Side-chain preferences of a minibinder against a peptidyl-prolyl cis-trans isomerase

The surface that the binder covers on this peptidyl-prolyl cis-trans isomerase centres on a pocket lined with aromatic and aliphatic side chains. To one side lie strands rich in valine; to the other, a short charged helix runs into a polar loop. The binder, a helical protein of 70 residues, starts with helix 1 across the pocket, helix 2 against the valine-rich strands and helix 4 along the polar side. The structures and changes in binding described here all come from computation, and none has been measured in an experiment.

Target sequence: MKAGKDKVIAFHYTLTVNGEQVESSHERDQQLWILLGHGQLIPGLETALEGHEAGETLAVDVSPEEGYGVRQEGQVQRLSKKYVPQANRLKPGDVTVLRMKEGGQRAVTVHKVGMSTIDVDMNHPMAGQTLHFDVSISEVREPTEDELKHGHAHAPDAAAH

Starting binder sequence: QSSRETMRRIAVLYHLMFHDDKEPERLIIKILQAKSREERIRIAKEYIKKGAESKYQNFYEQVLKMLEKQ

Predicted structure:
């Protein structure tokens, strides 16, 4: 059975950016379950999975345009450390919470830490990056009636061990 | 710190699966503000319960697994 729109796919992945592994489902021994064609993955990865079958492995590079988009320079904001809890402990790449001036909170990524300021990046952390995925497909199946009706896959294996 | 690395990996998975969806972001915010690993695990389990059969179920279960492997 070939993966495509309205098929459920189960797969493991390893994501590499600039030659460094950033994340892998193998490390937690828990694969993703996705109903294809319903916006549950970045477009470039969904496209790359089409036509493949269970048991296949593939390597794909996803361009920024098909991934997290191009980087927008105006999305980096410089803040005084006094408004960032425990700012002196933060390092570039760390995730922290900001209180927005219009109210509410947001998880943001630290871009740069200065002496009295901290730059936070409101871009997607991987905007402007080419994404290298190594994928291992374990299952491609028809969706259940409920999965199609609700527009998302149900993972059968909620807790692995 | 393994806690810092775990939070970065959770954020990467969030961005792989979602585009500016505030509902799963709320879990990330709550675990960033939690005081202990045990509290983070309790919070993730709460989200799994209320997110059962939703499009967020897969993400919430992955987050719990990452926190337990910490």
């Amino acid at each position: 059975m070939k993966a495509g729109k309205d098929k459920v796919i189960a797969f493991h992945y390893t994501l590499t950016v600039n030659g460094e592994q950033v994340e892998s489902s193998h490390e937690r021994d828990q694969q993703l379950w996705i109903l294809l064609g319903h916006g549950q993955l970045i477009p470039g990865l969904e496209t790359a999975l089409e036509g493949h079958e269970a048991g296949e492995t593939l390597a794909v590079d996803v361009s920024p345009e098909e991934g997290y988009g191009v980087r927008q320079e105006g999305q980096v904001q410089r803040l005084s450390k006094k408004y960032v809890p425990q700012a002196n402990r933060l390092k570039p790449g760390d995730v922290t919470v900001l209180r927005m001036k219009e109210g509410g909170q947001r998880a943001v990524t630290v871009h740069k830490v200065g002496m009295s300021t901290i730059d936070v990046d409101m871009n997607h952390p991987m905007a402007g990056q080419t994404l290298h995925f190594d994928v291992s497909i374990s299952e491609v199946r028809e969706p259940t009636e409920d999965e199609l009706k609700h527009g998302h896959a149900h993972a059968p294996d909620a807790a692995a061990h | 710190q393994s806690s810092r690395e775990t939070m970065r990996r959770i954020a990467v998975l969030y961005h792989l699966m979602f585009h500016d969806d505030k509902e799963p972001e709320r879990l990330i915010i709550k675990i960033l503000q939690a005081k202990s690993r045990e509290e983070r695990i309790r919070i993730a389990k709460e989200y799994i319960k209320k997110g059962a059969e939703s499009k967020y179920q897969n993400f919430y279960e992955q987050v719990l697994k990452m926190l337990e492997k910490q």

Each step makes one or more substitutions in the incumbent, the best design up to that point, and is judged against it. Substitutions always refer to the binder.

1. Q33T, in helix 2, leaves predicted affinity about the same. The glutamine forms a hydrogen bond with target Q105, whereas the shorter threonine only grazes target V97. That hydrogen bond appears to be worth little, and the starting design remains the incumbent.

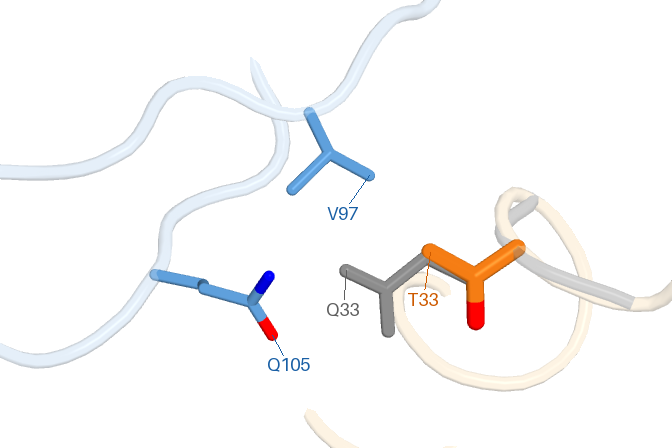
Q33T beside target V97 and Q105, with the old side chain in gray, the new one in orange and target residues in blue. Throughout, dashed lines are the polar contacts of just the one model drawn; some don't hold up in repeat predictions, and the text doesn't count them.

2. With R8V/L16E/E25R, spanning helices 1 and 2, computed binding goes down sharply. The variant cannot be placed on the target with confidence, so only the old contacts offer evidence. Binder L16 sits among target Y13, L41, I42 and F133; binder E25 lies against target R106 and hydrogen-bonds to the backbone of A107; binder R8 makes only marginal contact. Burying a carboxylate in a hydrophobic pocket and bringing two arginines together are both plausible penalties, but their effects cannot be separated. The variant is discarded.

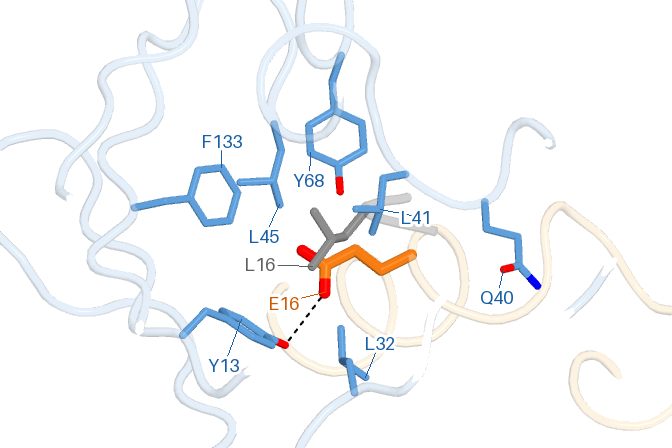
L16E among target Y13, L32, Q40, L41, L45, Y68 and F133.

3. Predicted affinity holds steady with V12T in helix 1. Threonine, similar to valine in size and branching, keeps the contact with target E23 and adds one with M126. Its hydroxyl seems to be tolerated without benefit, and valine stays.

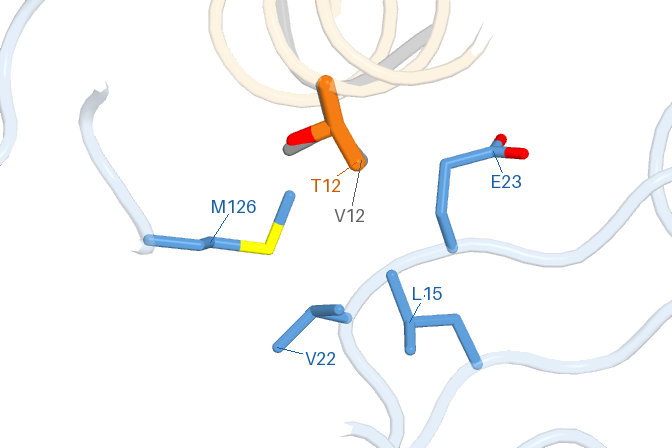
V12T near target L15, V22, E23 and M126.

4. A11Y, also in helix 1, produces a large rise in predicted affinity. Alanine scarcely reaches target V95, while tyrosine rests against target V95, A107 and P125 and hydrogen-bonds to the backbone of A107. The ring probably fills vacant hydrophobic space, with the polar bond helping to fix its position. Binder R4 and Q33 also gain contacts with target K91 and V97, respectively. This design becomes the incumbent.

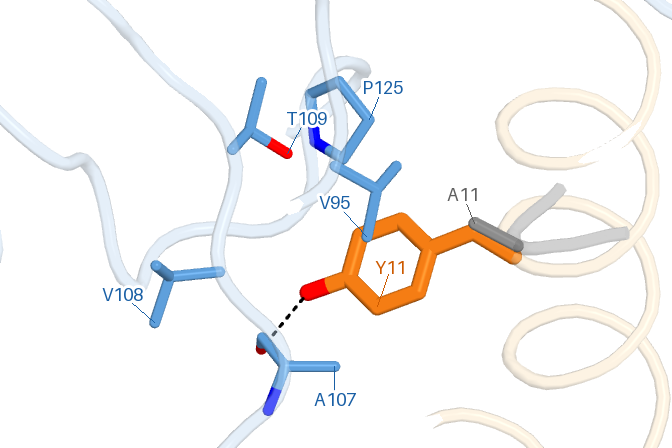
A11Y with target V95, A107, V108, T109 and P125.

5. V12T, now in the presence of binder Y11, again makes no appreciable difference to computed binding. Valine and threonine both contact target E23 and M126, which suggests that either small branched side chain serves here. The substitution is not retained.

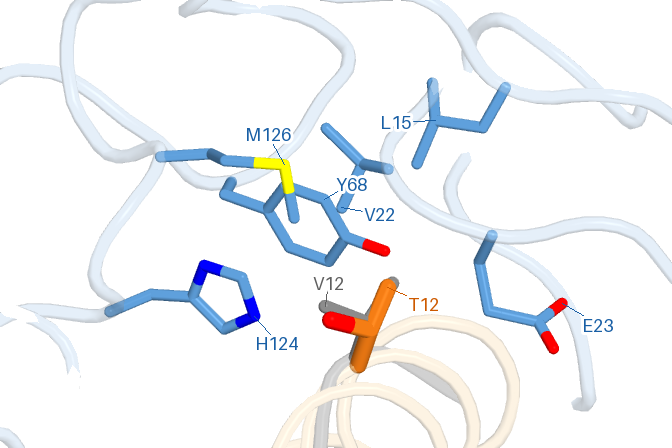
V12T surrounded by target L15, V22, E23, Y68, H124 and M126.

6. Computed binding goes up with Q62H in helix 4. Histidine preserves the glutamine's hydrogen bonds to target R28 and the Q31 backbone, adds one to Q30, and lies against Q31 as well as R28, Q30 and L32. A flat, polar ring may suit this loop by offering both surface contact and hydrogen bonding. Elsewhere, binder D20 gains a salt bridge to target R106, and the backbone of binder E61 bonds to target Q30. Q62H joins A11Y in the incumbent.

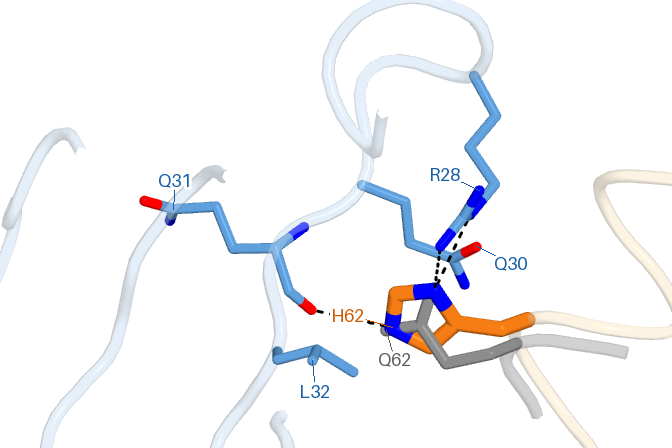
Q62H against target R28, Q30, Q31 and L32.

7. Predicted affinity falls when M66E is made further along helix 4. Glutamate keeps the methionine's contact with target R28 and even forms a salt bridge to it, but also brings negative charge close to target E23. The salt bridge from binder R9 to target E27 is lost, as are the contacts of binder L16 with target I42 and binder E61 with target Q30. On a patch of mixed charge, repulsion and rearrangement apparently outweigh the new ion pair. Methionine is kept.

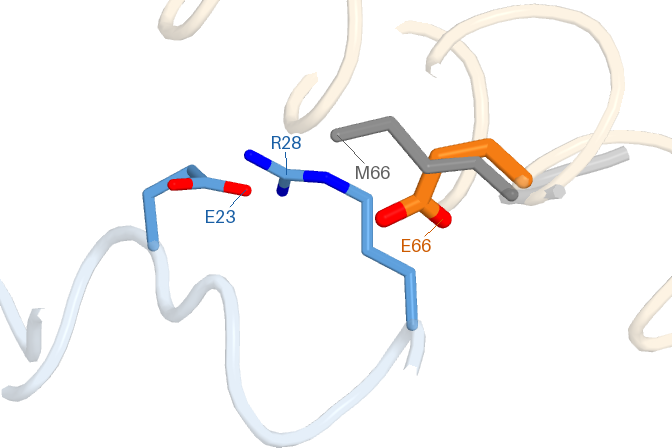
M66E with target E23 and R28.

8. N58Y, in helix 4, sends computed binding down. Asparagine touches target L32 and bonds to the W33 backbone; tyrosine does both, adding a bond to the target's Q31 backbone and contact with W33 and A155. In helix 1, however, binder L13 loses target L32, and binder L16 loses target I42 and F133 while gaining Y68. The bulky ring may shift the binder out of its best fit in the pocket, a cost that new hydrogen bonds from binder R8 and H15 do not seem to repay. The incumbent stands.

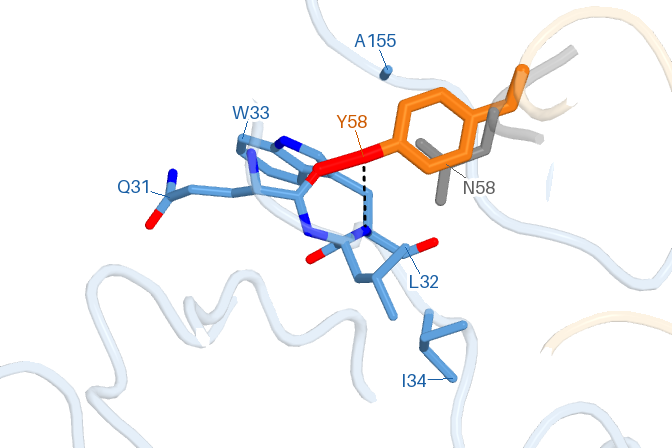
N58Y beside target Q31, L32, W33, I34 and A155.

9. Under H15R/Q57E/E61K, in helices 1 and 4, predicted affinity falls. Binder H15 hydrogen-bonds to target H124, contacts P125 and bonds through its own backbone to Y68; arginine merely rests against Y68 and H124. Binder E57 gives up the glutamine's bond to the backbone of target A155, while binder K61 preserves the main-chain bond to target Q30. The losses at positions 15 and 57 are both candidate causes, and none of the three substitutions is carried forward.

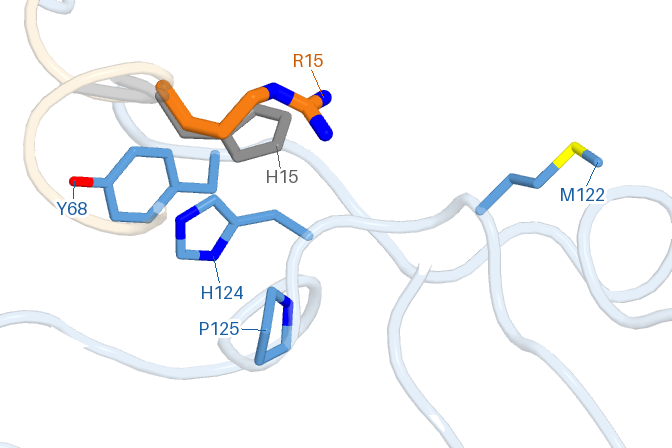
H15R near target Y68, M122, H124 and P125.

10. K22R/Q33L/N58Q, in helices 2 and 4, makes predicted affinity rise. Binder R22 reaches target R106, despite their like charges, where lysine has no stable partner. Binder L33 turns a marginal approach to target V97 into a hydrophobic contact. Binder Q58 keeps the asparagine's interactions and extends over target W33 and A155, without the pocket losses seen with tyrosine. The backbone of binder H15 gains a bond to target H124, although binder D20 loses its salt bridge and binder H62 its close fit with target Q31. No single substitution can be credited, and all three enter the incumbent.

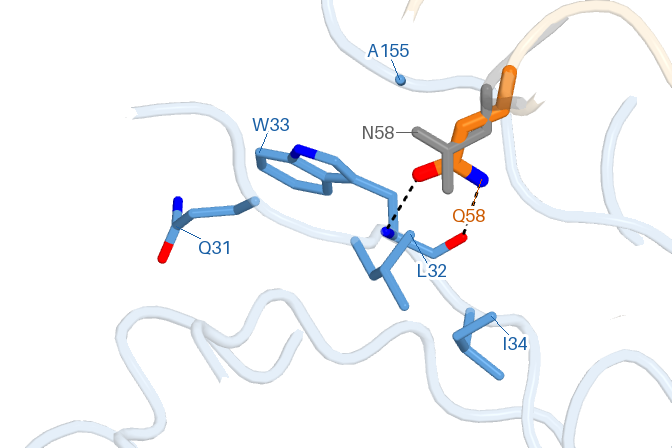
N58Q beside target Q31, L32, W33, I34 and A155.

11. With H15R alone, computed binding goes down. The histidine's hydrogen bonds to target Y68 and H124 disappear together with its contact to P125, leaving arginine simply touching H124. The long, charged side chain seems unable to reproduce the fit of the compact ring, which may also account for part of the fall in step 9. Histidine stays.

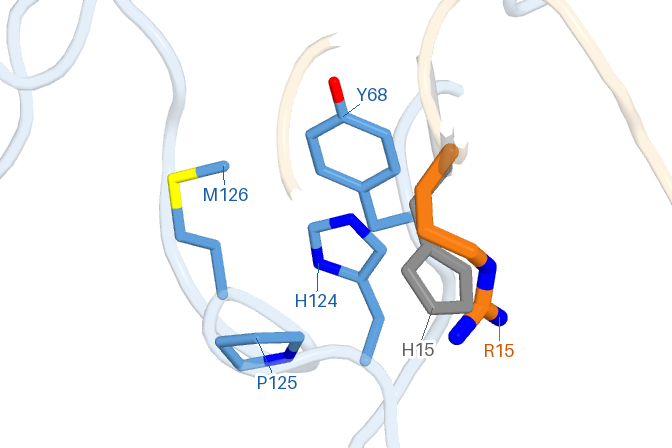
H15R with target Y68, H124, P125 and M126.

12. R4A, near the start of helix 1, has little effect on predicted affinity. Arginine forms a salt bridge with target D94 and a hydrogen bond to the R89 backbone, whereas alanine only brushes D94. The arginine also lies near the positive charge of target K91, so its attractions and repulsion may roughly cancel. The incumbent is unchanged.

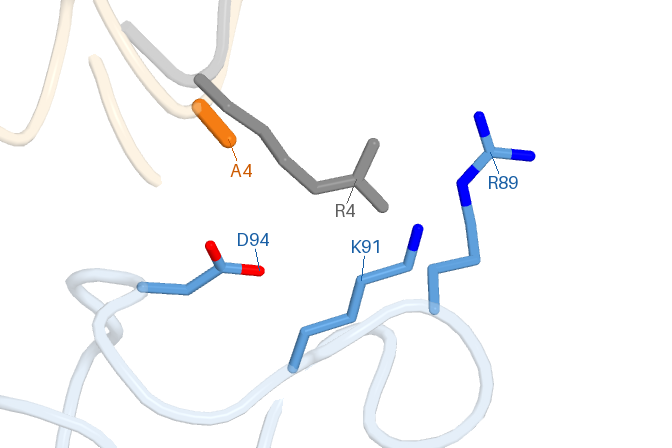
R4A facing target R89, K91 and D94.

13. Computed binding stays level after K65R in helix 4. Both side chains lie along target R28 and Q30, and arginine adds hydrogen bonds to the target backbone at R28 and D29. Such bonds may do little more than replace those made with water. Lysine is retained.

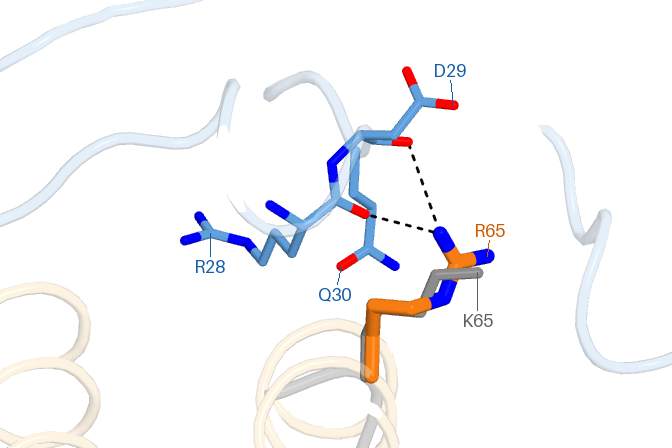
K65R alongside target R28, D29 and Q30.

14. R9T, in helix 1, neither raises nor lowers predicted affinity appreciably. A salt bridge to target E27 is exchanged for a contact with target E23, suggesting that the ion pair is replaceable. The substitution is not adopted.

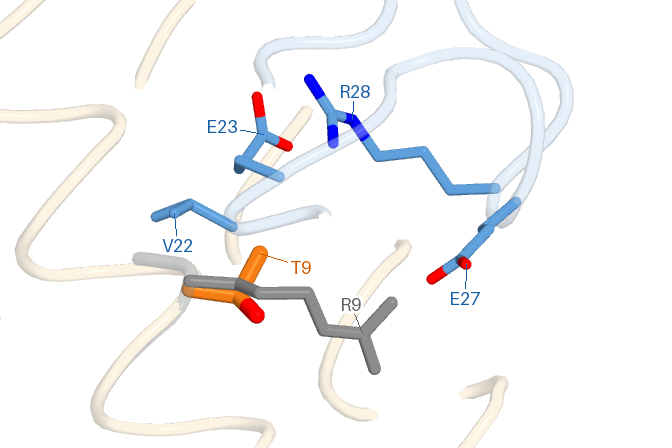
R9T near target V22, E23, E27 and R28.

15. H62Y leaves computed binding about where it is. Tyrosine keeps contact with target R28 and Q30 and the bond to the Q31 backbone, but lacks the histidine's hydrogen bonds to R28 and Q30. Elsewhere, binder K65 and K69 gain bonds to the target backbone, while binder H15 loses one to target H124. A ring at position 62 may matter more than its particular hydrogen bonds, or the changes may offset one another. The incumbent keeps histidine.

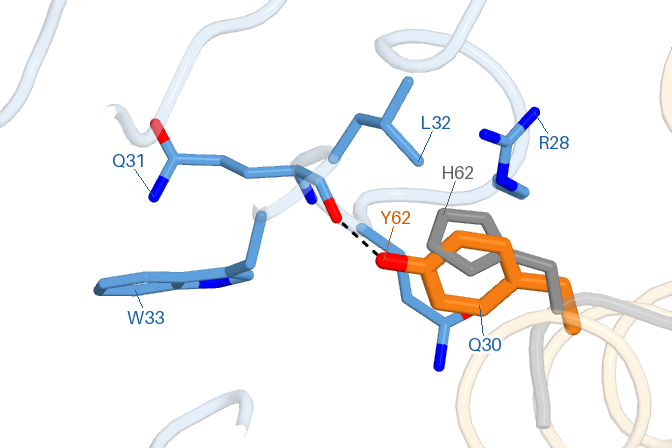
H62Y against target R28, Q30, Q31, L32 and W33.

16. Predicted affinity is essentially unchanged by R22K/E53G/K69L, which alters helix 2, a loop and helix 4. Lysine at 22 loses the contact with target R106, glycine at 53 loses a main-chain bond to target H152, and leucine at 69 meets target R28 as the lysine does. Unless these effects compensate, binder R22 is probably not essential to the gain in step 10. The set is left behind.

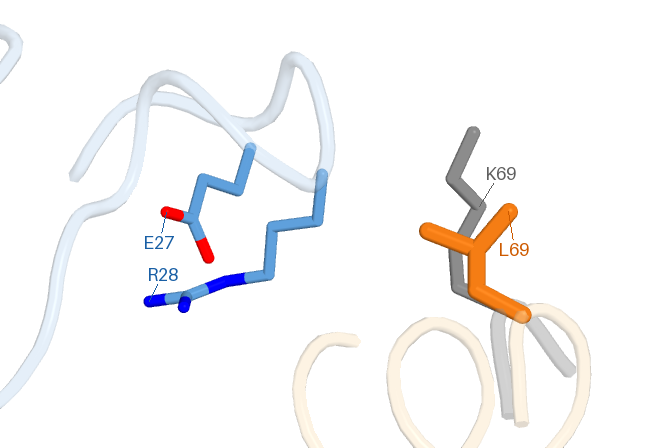
K69L with target E27 and R28.

17. With R9H, computed binding shows no clear change. Histidine trades the salt bridge to target E27 for a bond to the V22 backbone and contact with E23. Three quite different side chains thus perform alike at this position, and arginine remains.

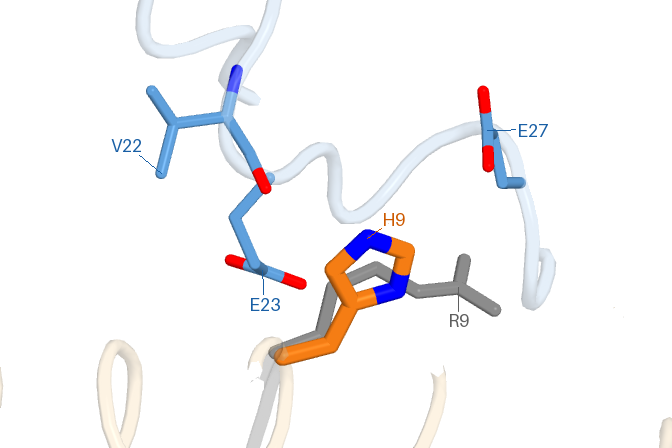
R9H near target V22, E23 and E27.

18. A fall in predicted affinity follows V12T/H15R/E61Q, in helices 1 and 4. Arginine again forfeits the histidine's hydrogen bonds and its contact with target P125, and binder Y11 loses its hold on target A107. Binder T12 still touches target E23, and binder Q61 keeps the main-chain bond to target Q30 while removing a like charge near D157. Since V12T is neutral alone and H15R is unfavorable alone, H15R is the likeliest cause. The variant is dropped.

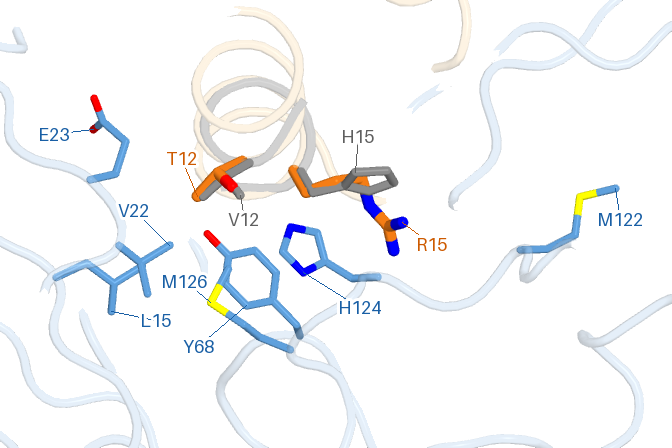
H15R and V12T among target L15, V22, E23, Y68, M122, H124 and M126.

19. Computed binding goes down with H15I. Isoleucine contacts target Y68 and H124 and keeps the main-chain bond to Y68, but loses the hydrogen bonds to H124 and the contact with P125. The salt bridge between binder E25 and target R106 also breaks. Hydrophobic bulk appears to be no substitute for the polar ring, and the incumbent stands.

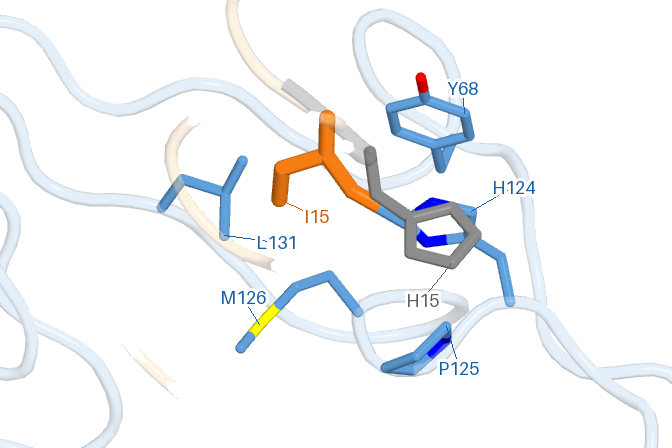
H15I with target Y68, H124, P125, M126 and L131.

The best design overall is the incumbent established in step 10. It carries A11Y/K22R/Q33L/N58Q/Q62H, its interface is modelled with confidence, and its predicted affinity is far above that of the starting design.

Final binder sequence: QSSRETMRRIYVLYHLMFHDDREPERLIIKILLAKSREERIRIAKEYIKKGAESKYQQFYEHVLKMLEKQ

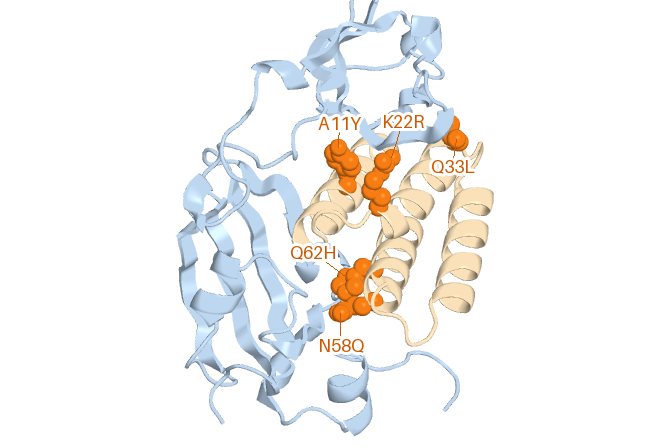
The whole final complex, with the target in pale blue, the binder in pale orange and the side chains that differ from the start as orange spheres.

The predictions favor a binder anchored by helix 1. Tyrosine at position 11, reaching target V95, A107 and P125, gives the largest gain. Position 15 is best served by histidine, hydrogen-bonded to target H124, among the residues tried. Leucine at 16 in the hydrophobic pocket and glutamate at 25 beside target R106 look worth preserving, although they are changed only together. On helix 2, aliphatic side chains at 29, 32 and 33 cover the area around target V97, with their individual contributions unresolved. On helix 4, the predictions favor a ring at 62, histidine or tyrosine, against target R28 and Q30, and an amide side chain at 58 by the backbone of target W33.

Binder positions 4, 9, 12 and 65 tolerate the alternatives tried, and making or breaking a polar contact there changes computed binding little. The choices to avoid are arginine or isoleucine at 15, tyrosine at 58, glutamate at 66 near target E23 and, probably, a charge in the pocket at 16. An added local contact appears to help predicted affinity only when helix 1 stays well seated.